# Tuning a minibinder against a stress-response A/B barrel protein

The surface this binder covers is a helical stretch, the loop that follows it and the neighboring β-strands of a stress-response A/B barrel domain-containing protein from Mycobacteriales. It combines nonpolar patches, a few charged side chains and a recess between helices and sheet. The 79-residue minibinder lays its own sheet across this surface and tucks its C-terminus into the recess.

Target sequence: MPVIHVVTFTFAPDVADEVMADLGAALDDFAPRTGAIRYYHGPDIGVRDGNAHYAVTAVFEGRNAFLDYISDPEHLRLIRDKVAPHLQSRSAVQFDVAPDGFNSPRDAAVFGSAR

Starting binder: SEEEFDEDDEFVKEAKKLAREKEPEIAKMIGDPKAKVDDIEIPFYDKDNGVSVFIYVKLGDREFALLIRADGKVEFIDI

The two are predicted to dock like this:
Amino acid sequence: MPVIHVVTFTFAPDVADEVMADLGAALDDFAPRTGAIRYYHGPDIGVRDGNAHYAVTAVFEGRNAFLDYISDPEHLRLIRDKVAPHLQSRSAVQFDVAPDGFNSPRDAAVFGSAR
Amino acid sequence: SEEEFDEDDEFVKEAKKLAREKEPEIAKMIGDPKAKVDDIEIPFYDKDNGVSVFIYVKLGDREFALLIRADGKVEFIDI
């Protein structure tokens, strides 16, 4: 059963822009090795005050793929070097999504595709 | 990048104790009730917002990152 992972970060105010740029570059490099079917990340687009600063959202084929991702040595190193030294707060959720539970036919094709 | 802390550091000792106390919660979260904390590594801490300690914990063949905050709250960290 596919797993959707959502995480947001708020960083210390005095380092937020530089930290986000450095994190974004590192995540761009890491993305092909995450094992995710889809992997998105980026800074908040700034249209509303009080939002978190940065987010990752990803789709894994199952819980084991997600657990492999969060325990990957490269992922752990990225947390150590790019996130944890600057982290003020974090919020996250992972949830199961049945293929027929998607709000978009495009998302269902992605997860259920045999292409 | 930060190195492992001195094993005699009081914050390191407290962080390791808290991580081991959280073992049942961690095991439940990963869906493996037999999981044990095998190893704890503390690569750094953040003094600017109080003392927070970043740790790695090994549970079977997998390793996870945790943040232990100055108030004792334990959080998983992932990206």
């Amino acid at each position: 059963m596919p797993v959707i992972h959502v995480v947001t970060f708020t960083f210390a105010p005095d380092v937020a822009d530089e930290v986000m740029a450095d994190l974004g570059a590192a995540l761009d490099d890491f993305a092909p090795r995450t094992g995710a079917i889809r992997y998105y990340h980026g800074p908040d687009i700034g249209v509303r005050d009080g939002n978190a600063h940065y987010a990752v959202t990803a789709v894994f084929e199952g819980r084991n793929a997600f657990l492999d991702y969060i325990s990957d040595p490269e992922h752990l190193r990225l947390i150590r070097d790019k996130v944890a030294p600057h982290l003020q707060s974090r919020s996250a959720v992972q949830f199961d999504v049945a293929p027929d539970g998607f709000n978009s036919p495009r998302d269902a094709a992605v997860f259920g595709s045999a292409r | 990048s930060e190195e492992e802390f001195d094993e005699d550091d009081e914050f390191v000792k407290e962080a390791k104790k808290l991580a081991r106390e959280k073992e049942p919660e961690i095991a439940k979260m990963i869906g493996d009730p037999k999981a044990k904390v095998d190893d704890i590594e503390i690569p750094f801490y953040d003094k600017d917002n109080g003392v927070s300690v970043f740790i790695y914990v090994k549970l079977g063949d997998r390793e996870f990152a945790l943040l232990i905050r100055a108030d004792g709250k334990v959080e998983f960290i992932d990206i």

Every structure and every change in binding described here is a prediction, with no measurement behind it.

At the start, the binder's last residue, I79, sits among target F9, L27, V56, H75, L78, I79 and V83, and its backbone hydrogen-bonds to target H5, Y69 and H75. Binder D78 forms a salt bridge with target R90, and binder R62 forms another with target D68. Both chains have an I79 and an L67, so watch the labels. Substitutions are always in the binder, and each mutant is built on and compared with the baseline, the best design so far.

## R62S+L67F+F76Y+I79F

This mutant is disfavored by the calculation. It yields no reliable complex, so any explanation is an inference from the old contacts. Serine cannot replace the salt bridge from binder R62 to target D68, and a rigid phenyl ring may fit the recess less well than the terminal isoleucine.

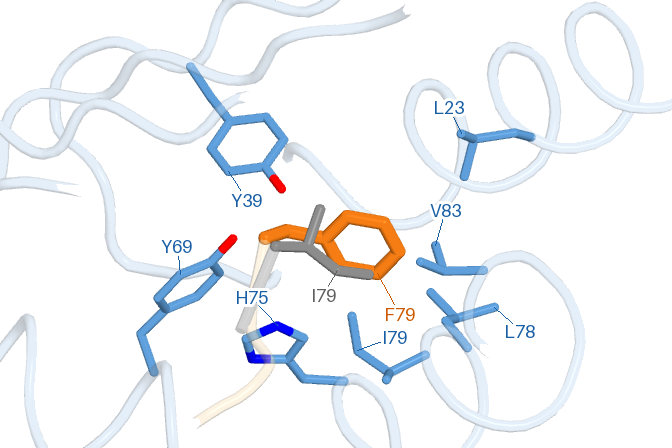
Binder I79F near target Y69, H75, L78, I79 and V83, with the old side chain gray, the new one orange and target residues blue. These views use one predicted model apiece and draw its polar contacts as dashes; only those that persist from model to model count as bonds in the text.

## E75K+D78W+I79K

The combination underperforms in silico, and its placement on the target is uncertain. Binder D78 paired with target R90, while binder E75 lay at that arginine's fringe. Both negative charges disappear, and lysine brings a positive charge to a position surrounded by mostly nonpolar target side chains. Either change could be costly.

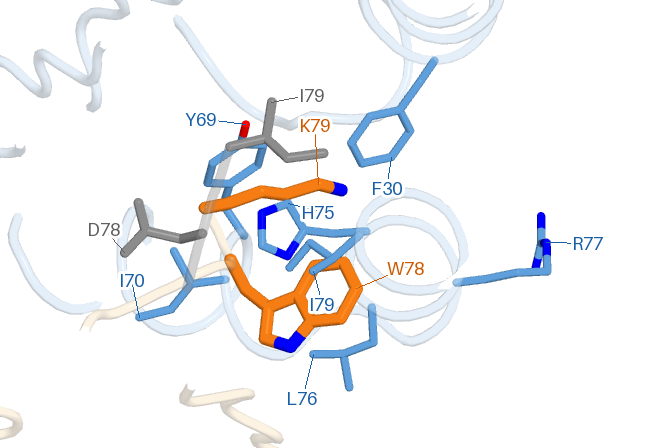
Binder I79K and D78W, laid onto the earlier design's pose, near target Y69, I70, H75 and I79.

## A65V+L67V

The calculation disfavors this pair and settles on no trustworthy pose. On the binder's third strand, A65 rested against target I79, and binder L67 only grazed target L87. Valine generally suits strands, but its extra bulk at position 65 may crowd the target helix.

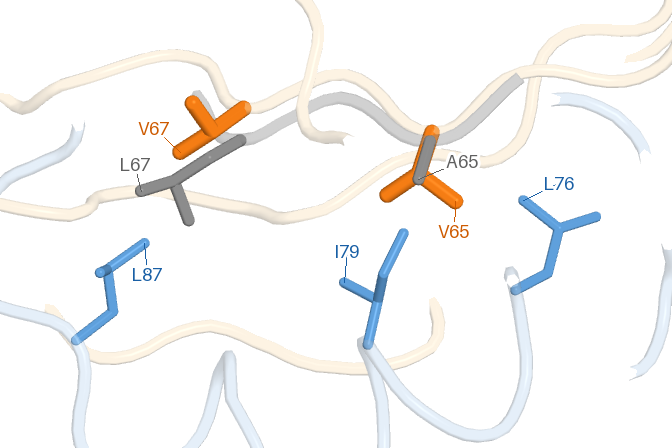
Binder A65V and L67V with target L76, I79 and L87.

## R62E+E75R

These charge reversals underperform in silico. With no dependable structure, electrostatic repulsion is a reasonable guess: binder E62 would face target D68, formerly the arginine's salt-bridge partner, and binder R75 would lie near target R90.

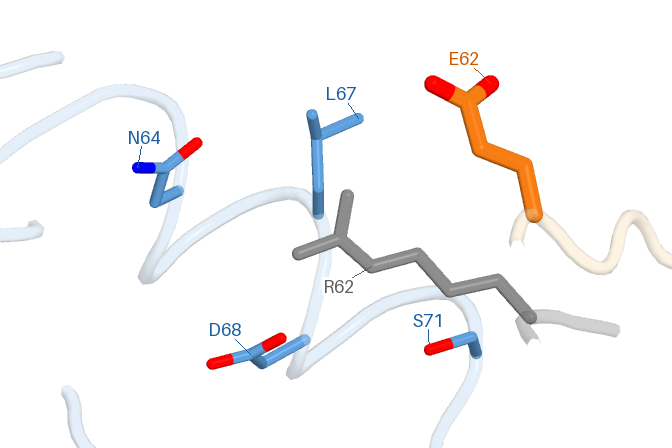
Binder R62E with target N64, L67, D68 and S71.

## D46V+Y56E+R62P+F64W

This set is disfavored by the calculation, with no clear binding mode. Binder Y56 leaned on target L76 and hydrogen-bonded to its backbone, while binder F64 covered target I70. Both are replaced, and proline removes the charge at position 62 along with a backbone NH, which could disturb the strand.

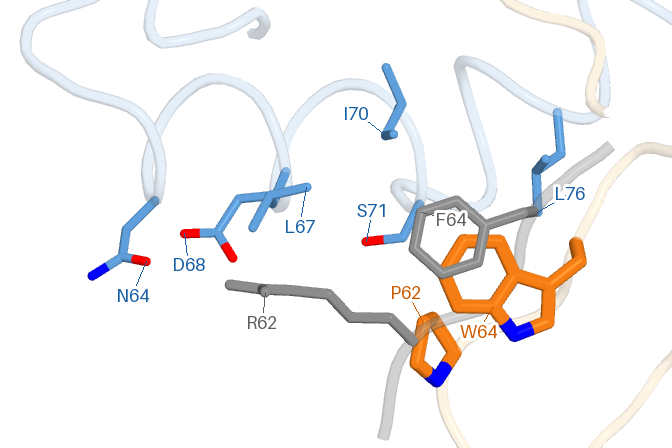
Binder R62P and F64W near target L67, D68, I70 and S71.

## F44T+Y56S+R62T+E63Y

The mutant performs about the same in silico, so the starting design remains the baseline. Binder S56 lets go of target L76, T62 lacks the salt bridge to target D68, and binder F64 leaves target I70.

In exchange, binder Y63 makes a backbone hydrogen bond with target S71, binder E41 pairs with target R80, and binder T44 and I77 reach target A84. The gains seem to offset the losses, so the contacts of R62 and Y56 appear replaceable in this setting.

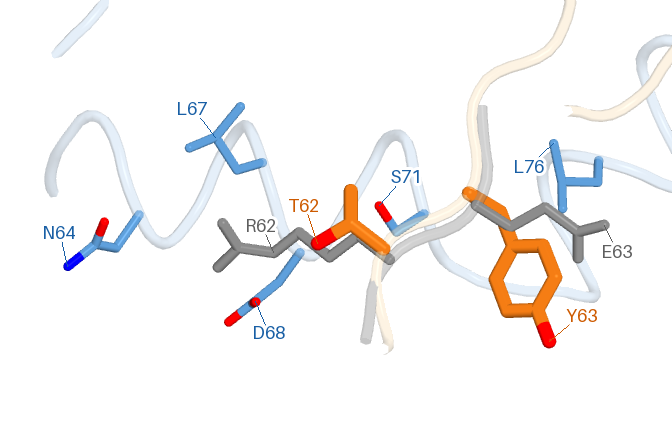
Binder E63Y and R62T near target L67, D68, S71 and L76.

## F44W+F54E+L67F+F76H

The calculation disfavors this mutant and cannot place it with confidence. Binder F54, on the second strand, covered target I79, R80 and A84. Glutamate could in principle pair with the arginine, but it is a poor match for the nonpolar neighbors. The other substitutions may share the blame.

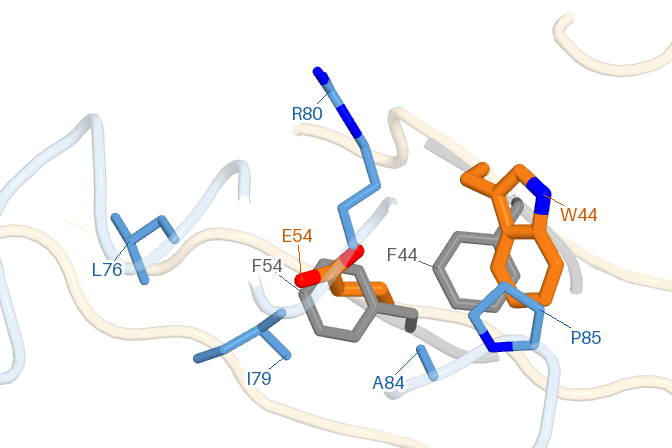
Binder F54E and F44W with target I79, R80, A84 and P85.

## P43V+I77T+I79A

This mutant outperforms the baseline by a wide margin in silico, and all three substitutions carry forward. Binder A79 keeps the backbone hydrogen bonds to target H5, Y69 and H75, although its nonpolar contacts shrink to target F9 and H75. Binder T77 only brushes target I79, and V43 meets target R80 as proline did.

Elsewhere, binder M29 now rests on target L67 and I70, and binder R62 gains a hydrogen bond to target S71. Replacing proline with valine may regularize the first strand and improve how the binder sits, though this mutant cannot separate the three effects.

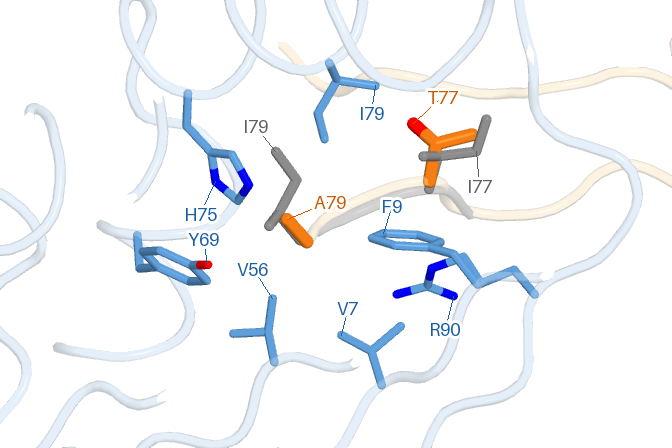
Binder I79A and I77T among target F9, Y69, H75, I79 and R90.

## R62H+D78N

The pair is strongly disfavored by the calculation, and no credible complex emerges. Binder R62 and D78 formed salt bridges with target D68 and R90, respectively. Histidine is shorter and mostly neutral, while asparagine keeps aspartate's shape without its charge. Losing both ion pairs at once is a plausible cause.

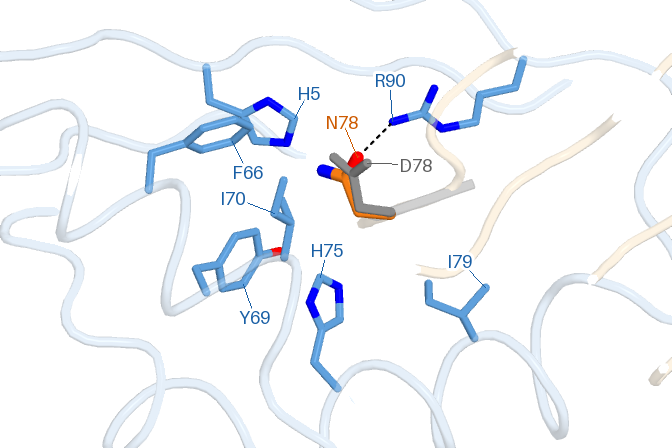
Binder D78N near target H5, I70 and R90.

## F54L+E63W+A79P

In silico, this combination underperforms. Binder L54 keeps target R80 and A84 but loses target I79, and binder W63 merely skims target L76, where glutamate had lain against it. Binder P79 touches more of the recess, including target L27 and I79, yet loses the backbone hydrogen bond to target H75. The added nonpolar contact apparently does not make up for the losses.

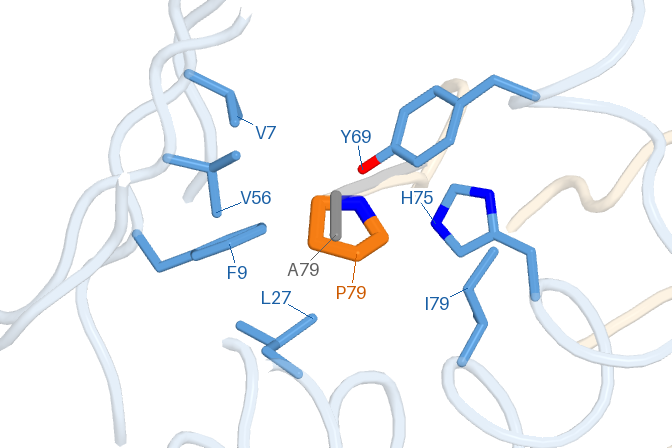
Binder A79P among target F9, L27, Y69, H75 and I79.

## I30L+T77I+A79I

The calculation finds this mutant roughly level with the baseline, which stays. The restored isoleucines regain nonpolar contacts: binder I77 with target I79, and binder I79 with target L27, L78, I79 and V83. Meanwhile, binder L30 loses the contact that I30 had with target L67.

Filling the recess thus brings no evident net gain. This also hints that P43V mattered in the earlier improvement, although I30L clouds the comparison.

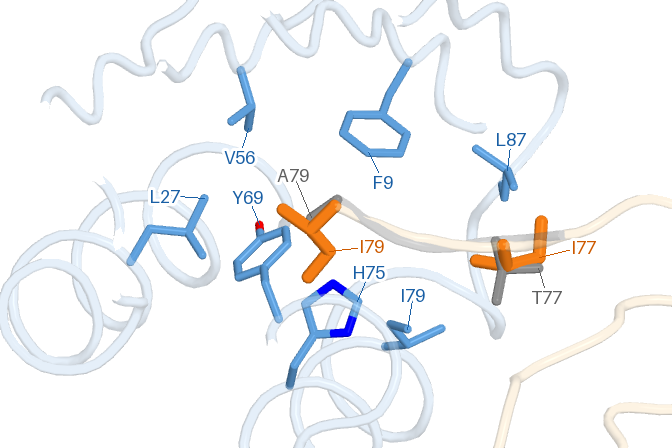
Binder A79I and T77I with target F9, L27, H75, I79 and L87.

## F44Y+L67Y+R69Q+D78L

This set underperforms badly in silico, leaving its binding mode unresolved. Leucine cannot reproduce the salt bridge from binder D78 to target R90, and the shorter glutamine may not reach the backbone of target Q88 as binder R69 did. Both changes could loosen the hold on that target strand, while the effect of the tyrosines is unknown.

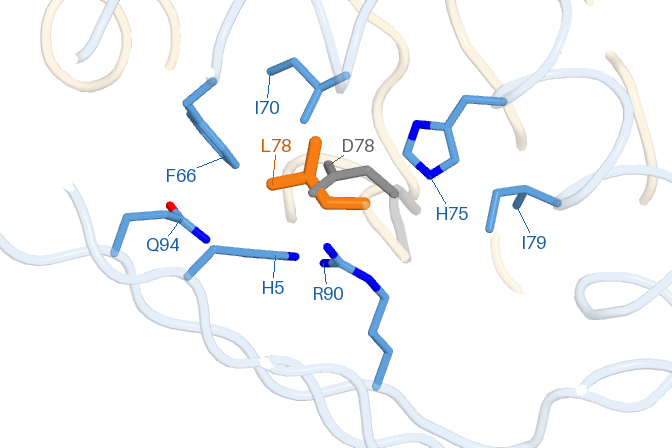
Binder D78L near target H5, I70 and R90.

## F54L+T77L

The calculation favors this pair, which becomes the new baseline. In the binder's terminal loop, L77 now nestles against target I79 and A84, where threonine offered little. Binder L54 again gives up target I79 while keeping R80 and A84. Some contacts lapse: binder I30 with target L67, and the close packing of binder R62 and A79 against target S71 and H75.

F54L was also part of a disfavored mutant, so context matters. Perhaps L77 covers the surface that the smaller residue at position 54 vacates.

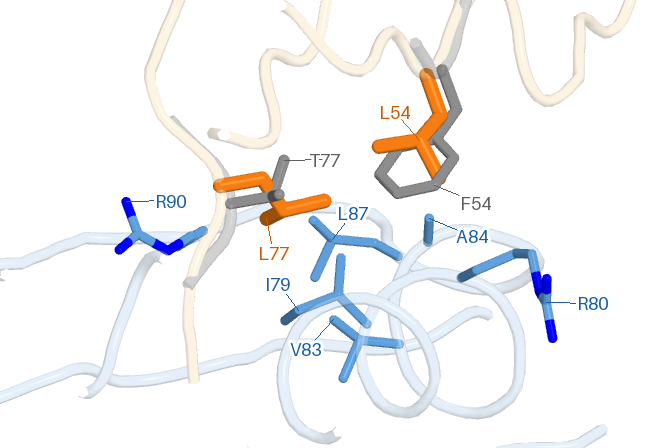
Binder F54L and T77L near target I79, R80, A84 and L87.

## L54V+F64W+A79G

This mutant is heavily disfavored by the calculation, with no pose firm enough to interpret. Valine may fall short of target R80 and A84, and tryptophan may crowd target I70 and S71, where binder F64 fitted. Glycine removes the methyl group that touched target F9 and makes the hydrogen-bonded terminus more flexible.

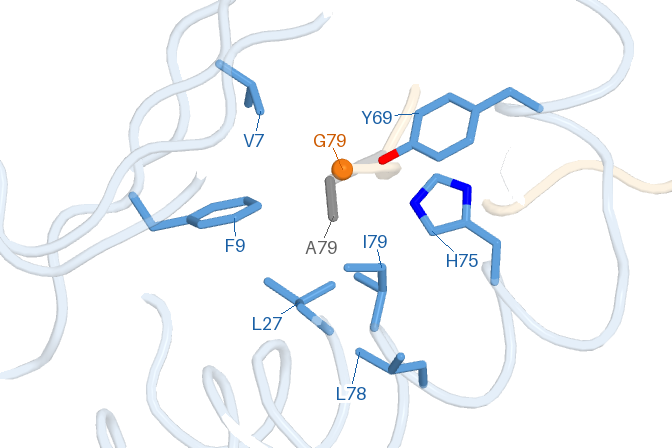
Binder A79G among target F9, Y69, H75 and I79.

## F44R+L54Y+E63K+R69W

The combination greatly underperforms in silico. Its contacts look respectable: binder Y54 reaches target I79 and hydrogen-bonds to the backbone of target L76, which binder K63 still touches. However, binder R44 largely withdraws from target A84 and P85, and binder W69 trades a hydrogen bond to target Q88 for packing against Q88 and S89. These changes do not clearly account for so large a drop.

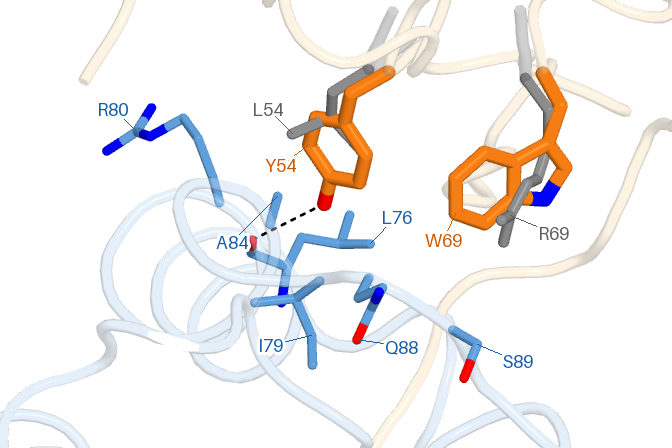
Binder L54Y and R69W with target L76, I79, R80, Q88 and S89.

## F5Y+D39G+F44K+F76M

This mutant is favored by the calculation, and all four substitutions join the baseline. Binder K44 lies along target R80, whereas phenylalanine covered target A84 and P85. Binder M76 preserves the backbone hydrogen bond to target R90, and neighboring E75 now rests against that arginine and forms a salt bridge with it. Binder R62 regains its packing against target S71, while binder L77 loses target A84 and A79 loses target F9.

The added ion pair is an attractive explanation, but no single substitution can be credited. Binder Y5 and G39 make no lasting target contact, so any contribution from them is presumably indirect.

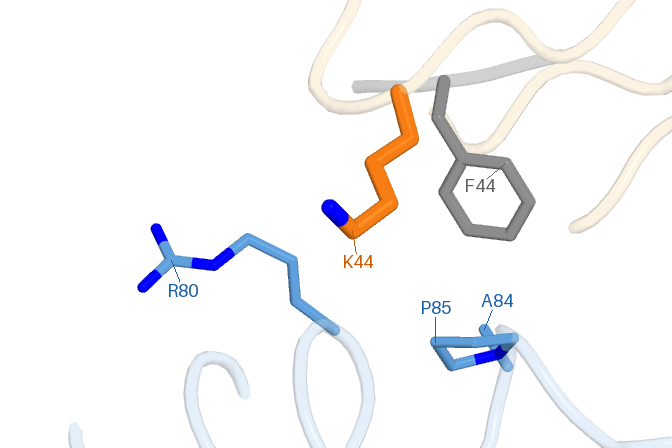
Binder F44K with target R80, A84 and P85.

## D8N+I40A

The calculation strongly disfavors this pair. Neither position has a stable contact with the target, before or after. Even so, binder M29 loses target L67 and I70, and V43 shifts from target R80 to A84, while binder F64 and L77 pick up target L67 and A84, respectively. Trimming I40 on the first strand may disturb the binder's own packing, but the contacts alone do not establish a cause.

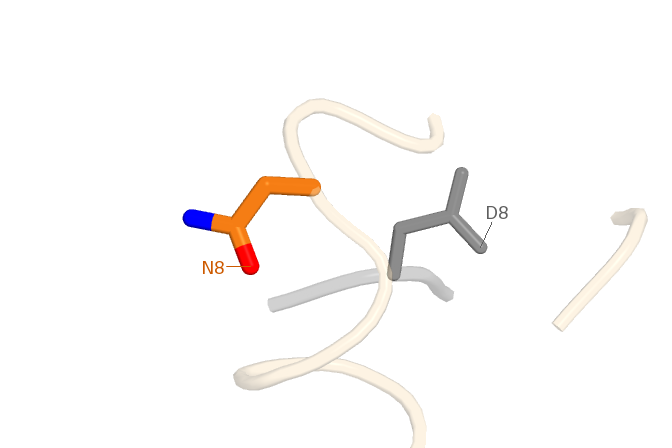
Binder D8N, with the old binder laid onto the new pose and no target residue close enough to draw.

## E4D+L54F

This mutant underperforms by a large margin in silico. Binder F54 recovers target I79, and A79 regains target F9. At the same time, binder E75 loses its packing and salt bridge with target R90, and L77 leaves target L87. Position 4 has no persistent target contact, so the ring is the likelier cause, perhaps because it competes for space with binder L77.

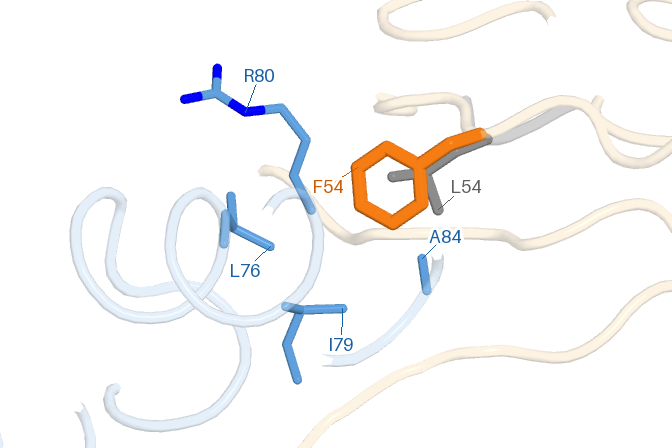
Binder L54F with target L76, I79, R80 and A84.

## I30F+Y56W+F64V+D78L

The set is sharply disfavored by the calculation and gives no convincing complex. In this baseline, binder D78 hydrogen-bonds to target H5 as well as pairing with target R90, and a leucine side chain can do neither. Tryptophan also lacks the hydroxyl of binder Y56, which bonded to target L76, and valine offers target I70 and S71 less surface than binder F64 did.

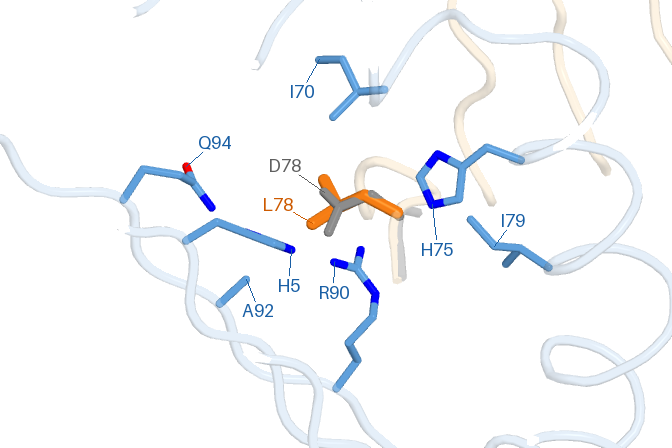
Binder D78L with target H5, I70, R90 and A92.

## The resulting binder and what this target wants

The best design overall is F5Y+D39G+P43V+F44K+F54L+F76M+I77L+I79A relative to the start. It far outperforms the starting binder in silico, and its interface is predicted with confidence.

Final sequence: SEEEYDEDDEFVKEAKKLAREKEPEIAKMIGDPKAKVDGIEIVKYDKDNGVSVLIYVKLGDREFALLIRADGKVEMLDA

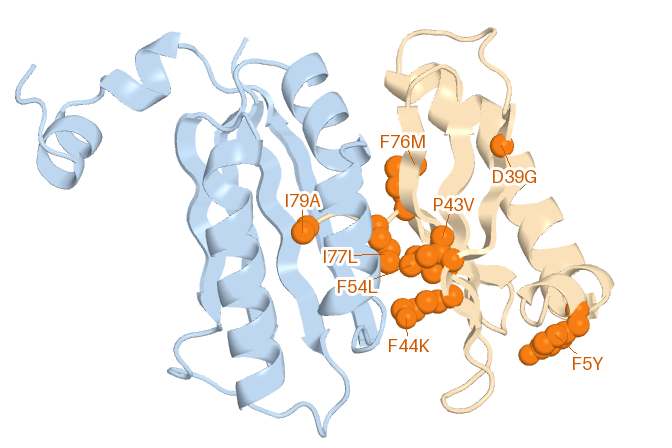
The whole final complex, with the target pale blue, the binder pale orange and side chains that differ from the start as orange spheres.

The predictions favor a binder whose C-terminus is held by polar contacts. The backbone of binder residue 79 bonds to target H5, Y69 and H75, and alanine is enough there, though isoleucine appears tolerated. Target R90 is best met by acidic side chains at binder positions 75 and 78, together with the backbone of position 76. Every mutant that replaces D78 is disfavored, although each also carries other substitutions.

Along the target's helical surface and loop, the predictions favor nonpolar side chains of fitting size: binder L54 against target R80 and A84, L77 against target I79 and L87, and M29 and F64 around target I70. Binder V43 and K44 flank target R80, Y56 holds target L76, and R69 bonds to the backbone of target L87 and Q88. Binder R62 pairs with target D68, though other contacts can apparently compensate for its loss.

The changes to avoid, as far as combined substitutions can show, are removing the acids near target R90, putting phenylalanine, lysine, proline or glycine at the terminus, pairing an aromatic residue at binder position 54 with L77, and replacing binder F64 with tryptophan or valine. Shrinking binder I40 also looks risky, even though it has no steady contact with the target.